A phenylalanine sits in a loop of the Surface-adhesin protein E-like domain-containing protein from Fluviicoccus, just along the chain from an isoleucine and two acidic residues. That mix of grease and charge formed part of the site for the nanobody followed here. All structures and binding effects described are computed estimates, which only experiments could confirm.

The target sequence, possibly one domain of the protein: MRILPLALLAALPLLAHAETWSPAASRDGDTWTVDTDSIKSLTVAGKTVKQVSVRAKYKEITEDLGRQYNEVQTTDIYDCAGNTSATREEKQSLSGKPVHSRTTPDDQLEYIDIFPNTASADIAKVVCGK

The starting nanobody: QVQLVESGGGLVQAGGSLRLSCAASGFTFSDILMAWYRQAPGKEREWVAAIRWSDGKTRYADSVKGRFTISRDNAKNTVYLQMNSLKPEDTAVYYCNVRDLGSGPGKPRYWGQGTQVTVSA

Computed backbone of the complex, before any changes:
């Protein structure tokens, strides 16, 4: 007759930080994965949008503004109703080593139309349920 | 190889106007986004305006709406930025870029060398 020691599910805070990285796009040897647990609705500049974390890995080393990188993690904003997306945060890495990071203020976000047959369209299928 | 050449920068008094040009070549993308960015000393490069090549759809940063107009000339592979009602805070190096719309988040934009715009009080 004994109560077993509680394996406290107070470790349930793990679920608040859970990440589920799922493949979303693969084009010309480059890959994008989406953290499906990061998808959340929020309001940005009066729009209801979805935010998502995305990882890109490139087949070749890429150069932008004098910085070399082959991996990027982004925080992206999807306006599913307007069929546009923007990048709020960008973290560049070269083979696991951080190179540069940038966060864009909401009033400077560049919303880009999502075209069919693009990596952004593939990601939008995951984020927006298309 | 992608080449972008900006021109039309210069010194102008507050309230004045300038027109920037960006001639583009060397890409075979099915559709592209061309954009203007600017960078003031000690600051990150910030987006100003964009135009989609296929249909001419435009977008603007809030700080420039109503003062700046982006446009294109398909025959010349050139994008323009008409800047009116210029303010000293518009002083920056202005960069043109192109992005392949088939690329995903985090892919690089292809950049020009920039053109200086200086707005005096």
């Amino acid at each position: 007759m004994r109560i077993l020691p509680l394996a406290l599910l107070a470790a349930l805070p793990l679920l608040a930080h859970a990440e589920t990285w799922s493949p979303a796009a693969s084009r010309d040897g480059d890959t994008w994965t989406v953290d499906t647990d990061s998808i959340k609705s929020l309001t940005v500049a009066g729009k209801t949008v979805k935010q998502v974390s995305v990882r890109a890995k490139y087949k070749e080393i890429t150069e932008d503004l004098g910085r070399q990188y082959n991996e990027v993690q982004t925080t992206d904003i999807y306006d599913c109703a307007g069929n546009t997306s923007a990048t709020r945060e960008e973290k560049q890495s070269l083979s696991g080593k951080p190179v540069h990071s940038r966060t864009t203020p909401d009033d400077q976000l560049e919303y880009i139309d999502i075209f069919p047959n693009t990596a952004s369209a593939d990601i939008a299928k995951v984020v927006c349920g298309k | 190889q992608v080449q972008l050449v900006e021109s039309g920068g210069g010194l102008v008094q507050a309230g004045g106007s300038l027109r920037l040009s960006c001639a583009a070549s060397g890409f075979t993308f099915s559709d592209i986004l061309m954009a203007w960015y600017r960078q003031a000393p000690g600051k990150e490069r910030e987006w100003v305006a964009a135009i989609r090549w296929s249909d001419g759809k435009t977008r603007y940063a809030d700080s420039v709406k109503g003062r700046f107009t982006i446009s294109r000339d398909n025959a010349k592979n050139t994008v323009y930025l008409q800047m009116n009602s210029l303010k000293p805070e518009d002083t920056a190096v202005y960069y043109c870029n192109v992005r392949d719309l088939g690329s995903g988040p985090g892919k690089p934009r292809y950049w020009g060398q920039g053109t200086q715009v200086t707005v005096s009080a």

Residues are numbered sequentially along each chain, not by an antibody scheme. At the start, the binder's CDR1 and CDR2 met the target loop around I112, D113 and F115, while CDR3 reached the target's strands at W32 and Y58. The framework joined in too, with binder Y37 hydrogen bonding to target E110. A script chose the swaps, and each trial was made on and compared with the best design so far, called the template.

## Trial 1: G106I and R109K

In CDR3, G106 hydrogen bonded through its backbone to target Y58, while R109 only brushed target D64, E90 and E110. With both swapped, the modelled interaction was about the same, and the template stayed. I106 merely grazed target Y58, but binder R99 gained a salt bridge to target E110, so losses and gains may have cancelled.

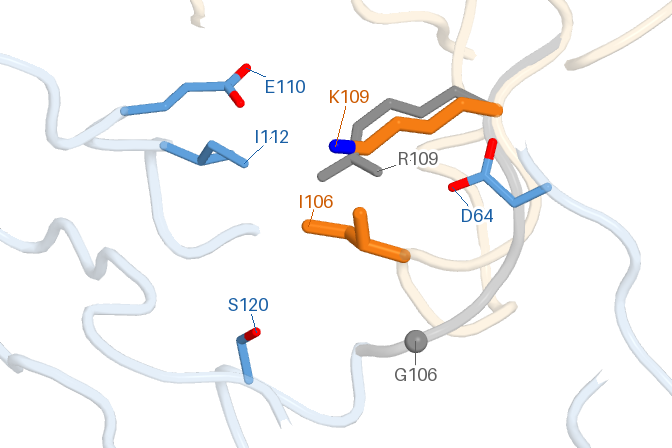
G106I and R109K near target D64, E110 and I112, with the old binder laid onto the new pose, old side chains gray, new ones orange and target residues blue. These views use one predicted model apiece and draw its polar contacts as dashes; some don't hold up in repeat predictions, and the text doesn't count them.

## Trial 2: S103E and G106S

Binder S103 lay lightly against target A119 and S120, and G106 had its backbone bond to target Y58. This pair brought a predicted loss. The variant could not be placed reliably on the target, leaving no contacts to explain why.

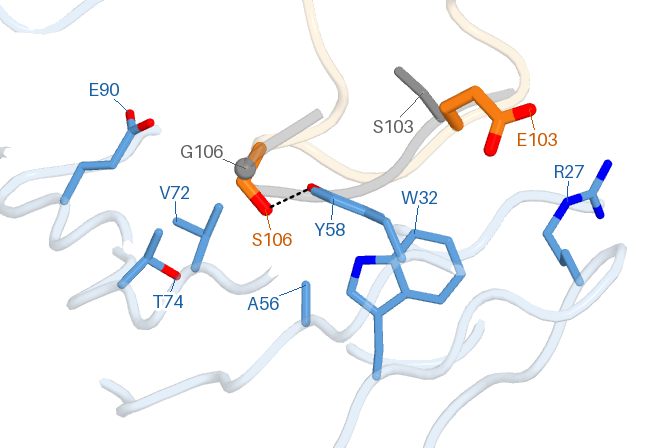
S103E and G106S with target residues including R27, W32 and Y58.

## Trial 3: R52Y

R52 in CDR2 rested against target D113 and F115 and formed a salt bridge with the aspartate. With tyrosine there, the modelled interaction got stronger, and this design became the template. Y52 lay against target I112, D113 and F115 and hydrogen bonded to the D113 backbone. A ring suited to this partly hydrophobic loop, tipped with a hydroxyl that reached the main chain, apparently outweighed the lost charge pair.

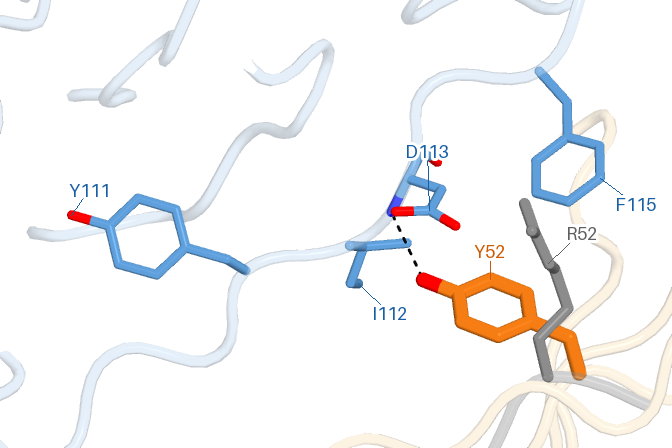
R52Y beside target Y111, I112, D113 and F115.

## Trial 4: Y52W and R59F

These swaps replaced the new tyrosine on the target loop and CDR2's R59, which bonded to the backbone of target Y111 and formed a salt bridge with D113. The modelled interaction got weaker. The binder shifted, putting W52 on target T118 and F59 on target P116, and binder Y37 lost its bond to target E110. Neither new side chain kept the old polar links, which may have let the binder slide.

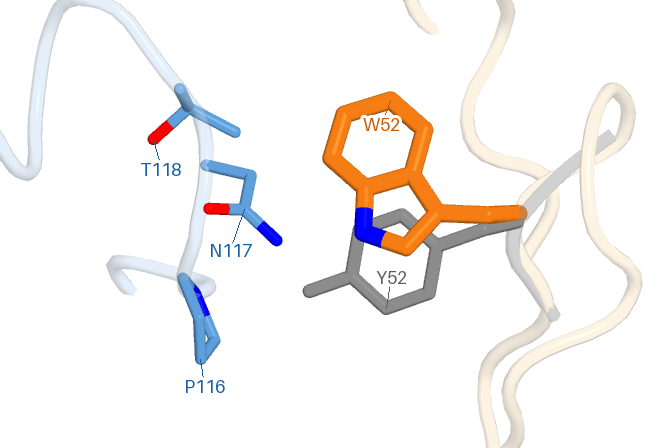
Y52W with target P116, N117 and T118, the old binder laid onto the new pose.

## Trial 5: S54R and P105L

S54 in CDR2 had no steady partner, whereas P105 in CDR3 touched target D76 and I123 and made a backbone hydrogen bond to target W32. Predicted binding hardly moved, and neither swap was kept. R54 found no partner either. L105 settled against target S85, A86 and I112, perhaps exchanging one set of contacts for another of similar worth.

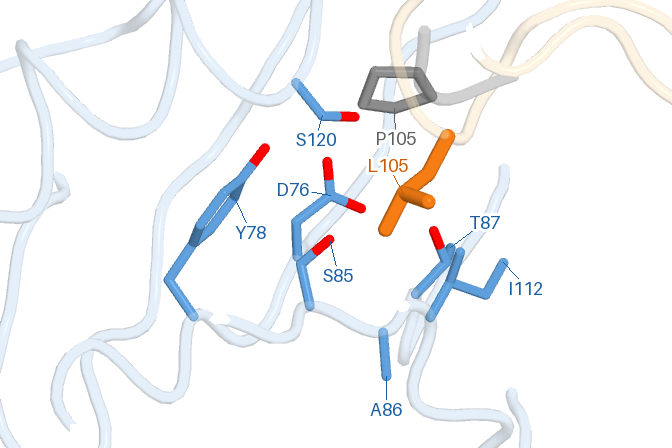
P105L among target residues including D76, S85, A86 and I112.

## Trial 6: Y52W and K107F

Binder Y52 held the target loop at D113, and K107 in CDR3 paired with target D30 while leaning on and bonding to target Y58. The result was a predicted loss. W52 still touched target I112 and F115 but lacked the backbone bond, and F107 moved to target T87, E90 and R102, abandoning the salt bridge. Either missing polar link could have mattered.

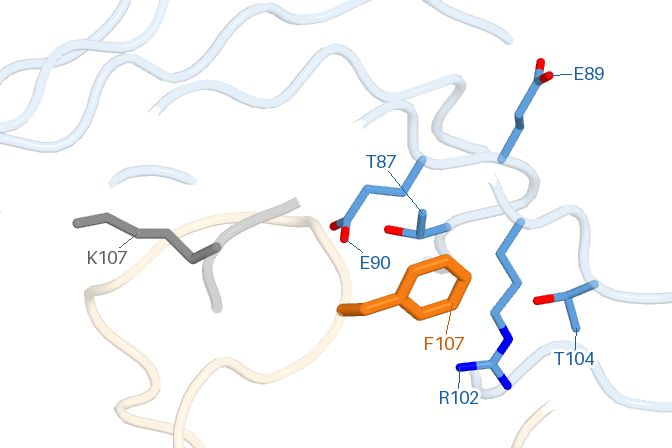
K107F near target T87, E90 and R102, the old binder laid onto the new pose.

## Trial 7: Y52Q

Glutamine replaced the binder tyrosine that spanned target I112, D113 and F115. The modelled interaction weakened. Q52 kept only the F115 contact and made no bond to the target backbone. Glutamine can donate hydrogen bonds, so the tyrosine's reach and rigid shape probably counted as well as its polarity.

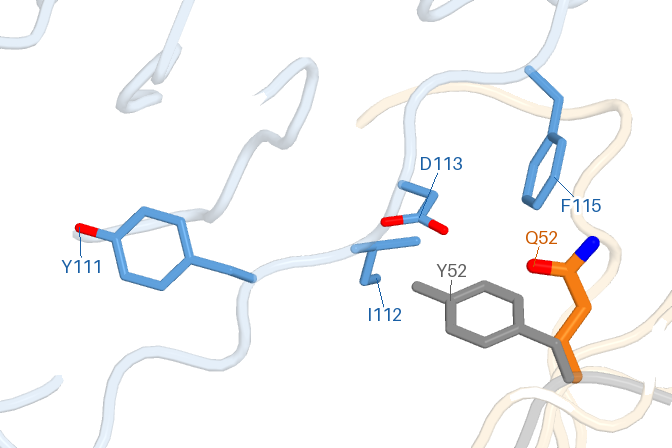
Y52Q beside target Y111, I112, D113 and F115.

## Trial 8: L33V and L101E

Two binder leucines changed: L33 in CDR1, which sat on target I112, and L101 in CDR3, which sat on target F115. There was no clear predicted gain or loss, so the template stood. The shorter V33 had no steady contact, while E101 still lay against target F115. Neither leucine seemed indispensable.

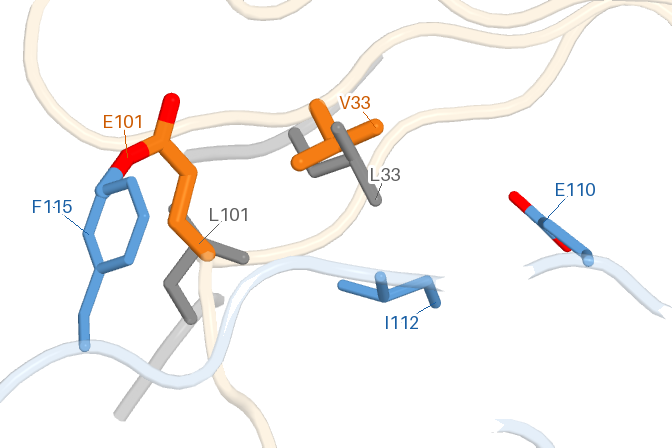
L33V and L101E with target E110, I112 and F115.

## Trial 9: Y52W

This time tryptophan alone replaced binder Y52, with its ring contacts and its bond to the target D113 backbone. A large predicted loss followed, and no dependable binding arrangement emerged. Tryptophan is bulkier and has no hydroxyl, which suggests that being aromatic was not enough here.

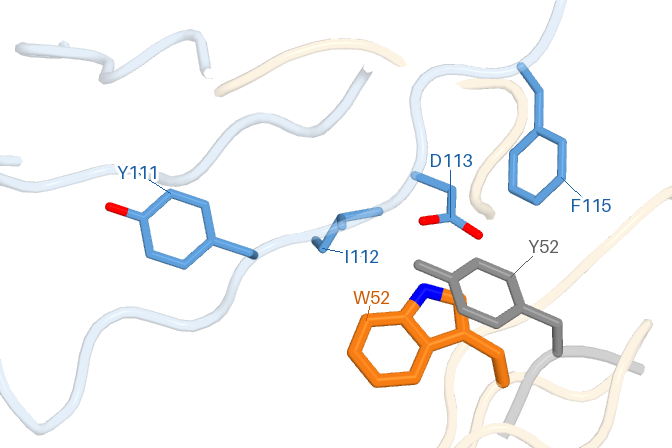
Y52W beside target Y111, I112, D113 and F115.

## Trial 10: A35Y

The small A35 in CDR1 made only glancing contact with target E110. Tyrosine made the modelled interaction weaker and left the binder's position uncertain. There may have been too little room for a ring, though no contacts were available to confirm that.

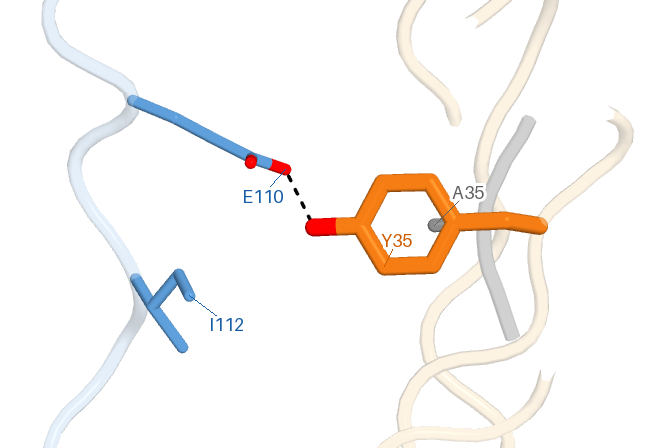
A35Y near target E110 and I112.

## Trial 11: L101M and G102N

In CDR3, L101 rested on target F115 and G102 skimmed target R27, T118 and A119. The modelled interaction held roughly level, and the swaps were not carried forward. M101 moved onto target I112, while N102 remained at the fringe. This stretch appeared to accept different side chains without profiting from these ones.

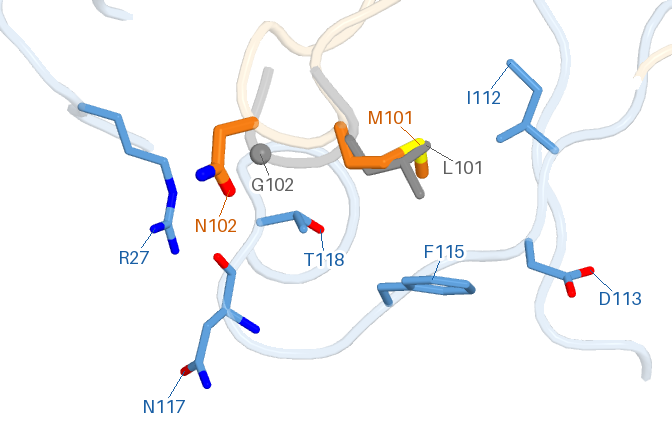
L101M and G102N with target residues including R27, I112, F115 and T118.

## Trial 12: Y52W and G102L

Binder Y52, bonded to the target D113 backbone, changed along with G102, which lay loosely by target T118. Together the swaps gave a predicted loss, with no trustworthy placement. Tryptophan had been unfavorable alone and could account for this, so the leucine's role stayed unclear.

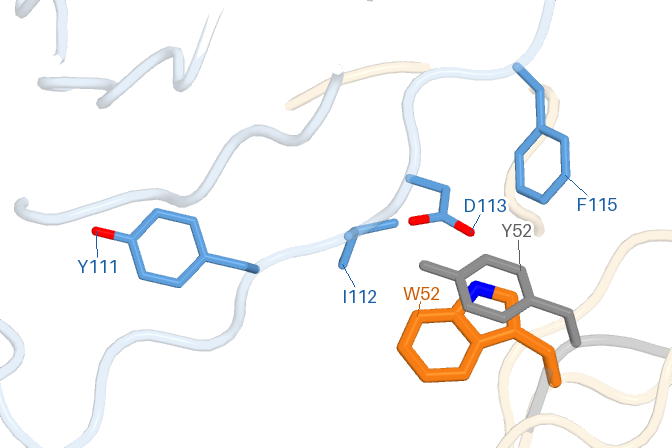
Y52W with target Y111, I112, D113 and F115.

## Trial 13: R59W and P108E

Binder R59 linked target Y111 and D113, and P108 in CDR3 leaned on target T62. The modelled interaction got much weaker, and the complex had no well-defined arrangement. Removing a salt bridge and replacing a stiff proline with an acid near an acidic surface were both plausible causes, but the trial did not separate them.

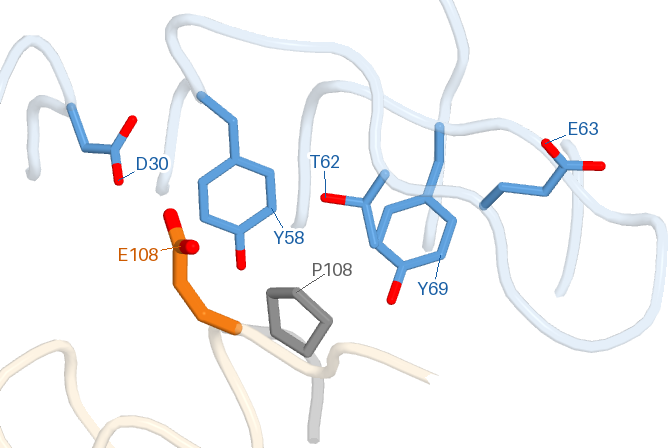
P108E among target residues including D30, Y58, T62 and E63.

## Trial 14: R59Y

Here the only residue changed was binder R59, the partner of target D113 and the Y111 backbone. The swap produced a predicted loss. Y59 had no steady contact, and the binder shifted, taking its L33 off target I112 and its Y37 off target E110. The arginine probably helped hold the binder in register along the loop.

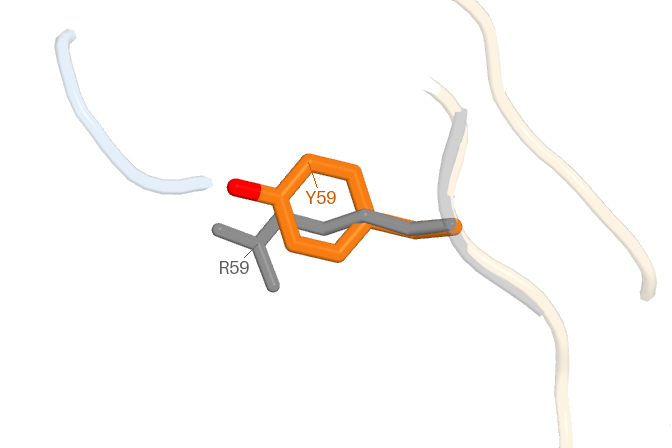
R59Y with the old binder laid onto the new pose and no target residue close enough to draw.

## Trial 15: L33D and S54D

Aspartates replaced binder L33, which touched target I112, and S54, which had no lasting contact. The modelled interaction came out weaker, and the binder could not be positioned with confidence. Valine and arginine had been tolerated at these respective positions, so added negative charge near target E110 and D113 was a reasonable suspect.

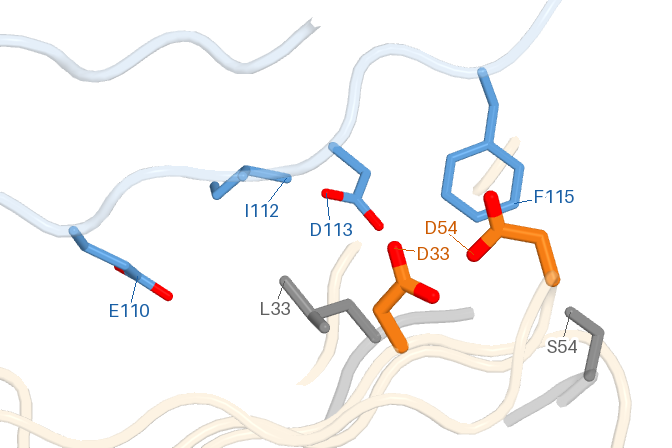
L33D and S54D near target E110, I112, D113 and F115, the variant laid onto the earlier design's pose.

## Trial 16: R59Y and G102F

Aromatic rings replaced binder R59, with its links to target Y111 and D113, and G102, which just reached target R27, T118 and A119. The outcome was a predicted loss, without a reliable structure to inspect. R59Y had been unfavorable by itself, so the phenylalanine need not have been responsible.

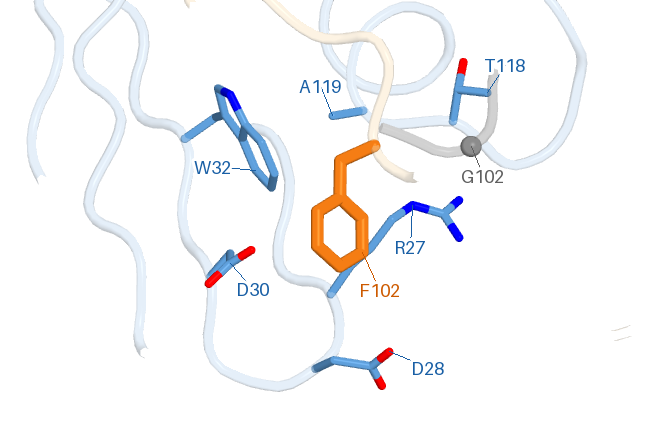
G102F with target residues including R27, W32, T118 and A119.

## Trial 17: G102R and K107R

In CDR3, G102 sat at the edge of the interface near target T118, while K107 engaged target D30 and Y58. Two arginines brought a predicted gain, and both entered the template. Binder R107 kept the salt bridge to target D30, still lay on target Y58 and added a hydrogen bond to target T62. Binder R102 only brushed target T118. The contacts pointed to arginine's wider hydrogen bonding reach at 107, although neither swap was tested alone.

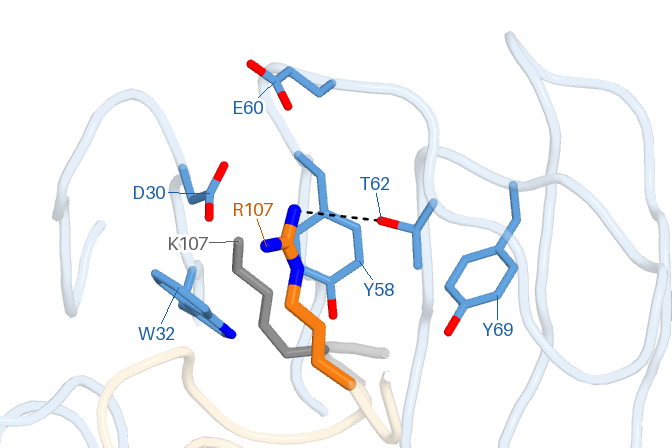
K107R among target residues including D30, Y58, E60 and T62.

## Trial 18: G104D and G106Q

Two CDR3 glycines made only faint contact in the template, G104 with target W32 and A119, and G106 with target Y58, Y69 and E90. The modelled interaction got much stronger, and both swaps were kept. D104 lay against target W32 and hydrogen bonded to target Y58. Q106 bonded to target S85, including its backbone, and to T87. Elsewhere, binder R45 gained a salt bridge to target D64, and binder Y52 came off target F115. Polar side chains probably satisfied target groups that the glycines had left unused, but the credit belonged to the pair.

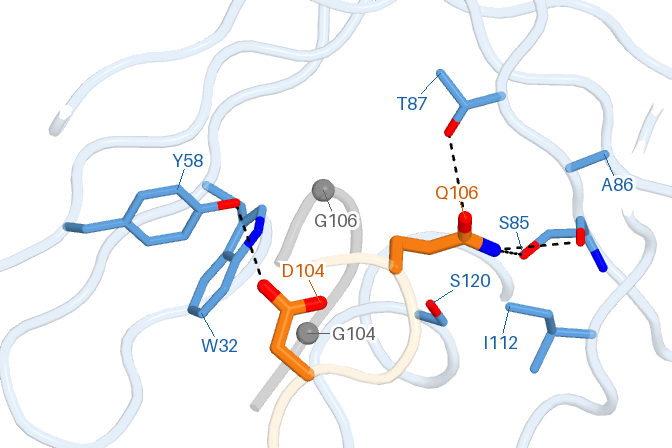
G104D and G106Q with target residues including W32, Y58, S85 and T87.

## What the predictions favor

The best design came from trial 18 and carried R52Y, G102R, G104D, G106Q and K107R. It showed a large predicted gain over the start, with a confidently modelled interface.

Its sequence: QVQLVESGGGLVQAGGSLRLSCAASGFTFSDILMAWYRQAPGKEREWVAAIYWSDGKTRYADSVKGRFTISRDNAKNTVYLQMNSLKPEDTAVYYCNVRDLRSDPQRPRYWGQGTQVTVSA

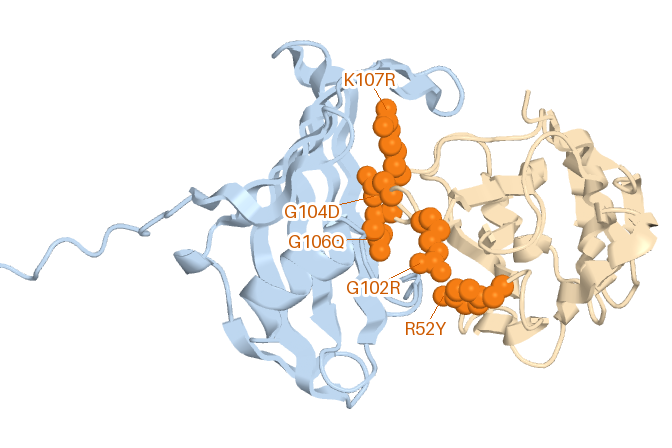
The whole final complex, with the target pale blue, the binder pale orange and side chains that differ from the start as orange spheres.

Along the target loop from E110 to F115, the predictions favor side chains that bond to the backbone and complement the acids. That means tyrosine at binder position 52 for the target D113 backbone, and arginine at 59 for the target Y111 backbone and D113 charge. Binder K57 also pairs with target D113, while binder Y37, W47 and R99 engage target E110.

On the target's strands, the predictions favor a CDR3 rich in hydrogen bonds: aspartate at 104 for target Y58 and W32, together with glutamine at 106 for target S85 and T87, and arginine at 107 for target D30 and T62. Binder positions 33, 101 and 105 cover target I112 and F115 but appear less particular.

The swaps to avoid, by these predictions, are tryptophan or glutamine at binder position 52, aromatic rings at 59 and tyrosine at 35. Paired swaps also cast doubt on acids at binder positions 33 and 54, and on giving up the positive charge at 107.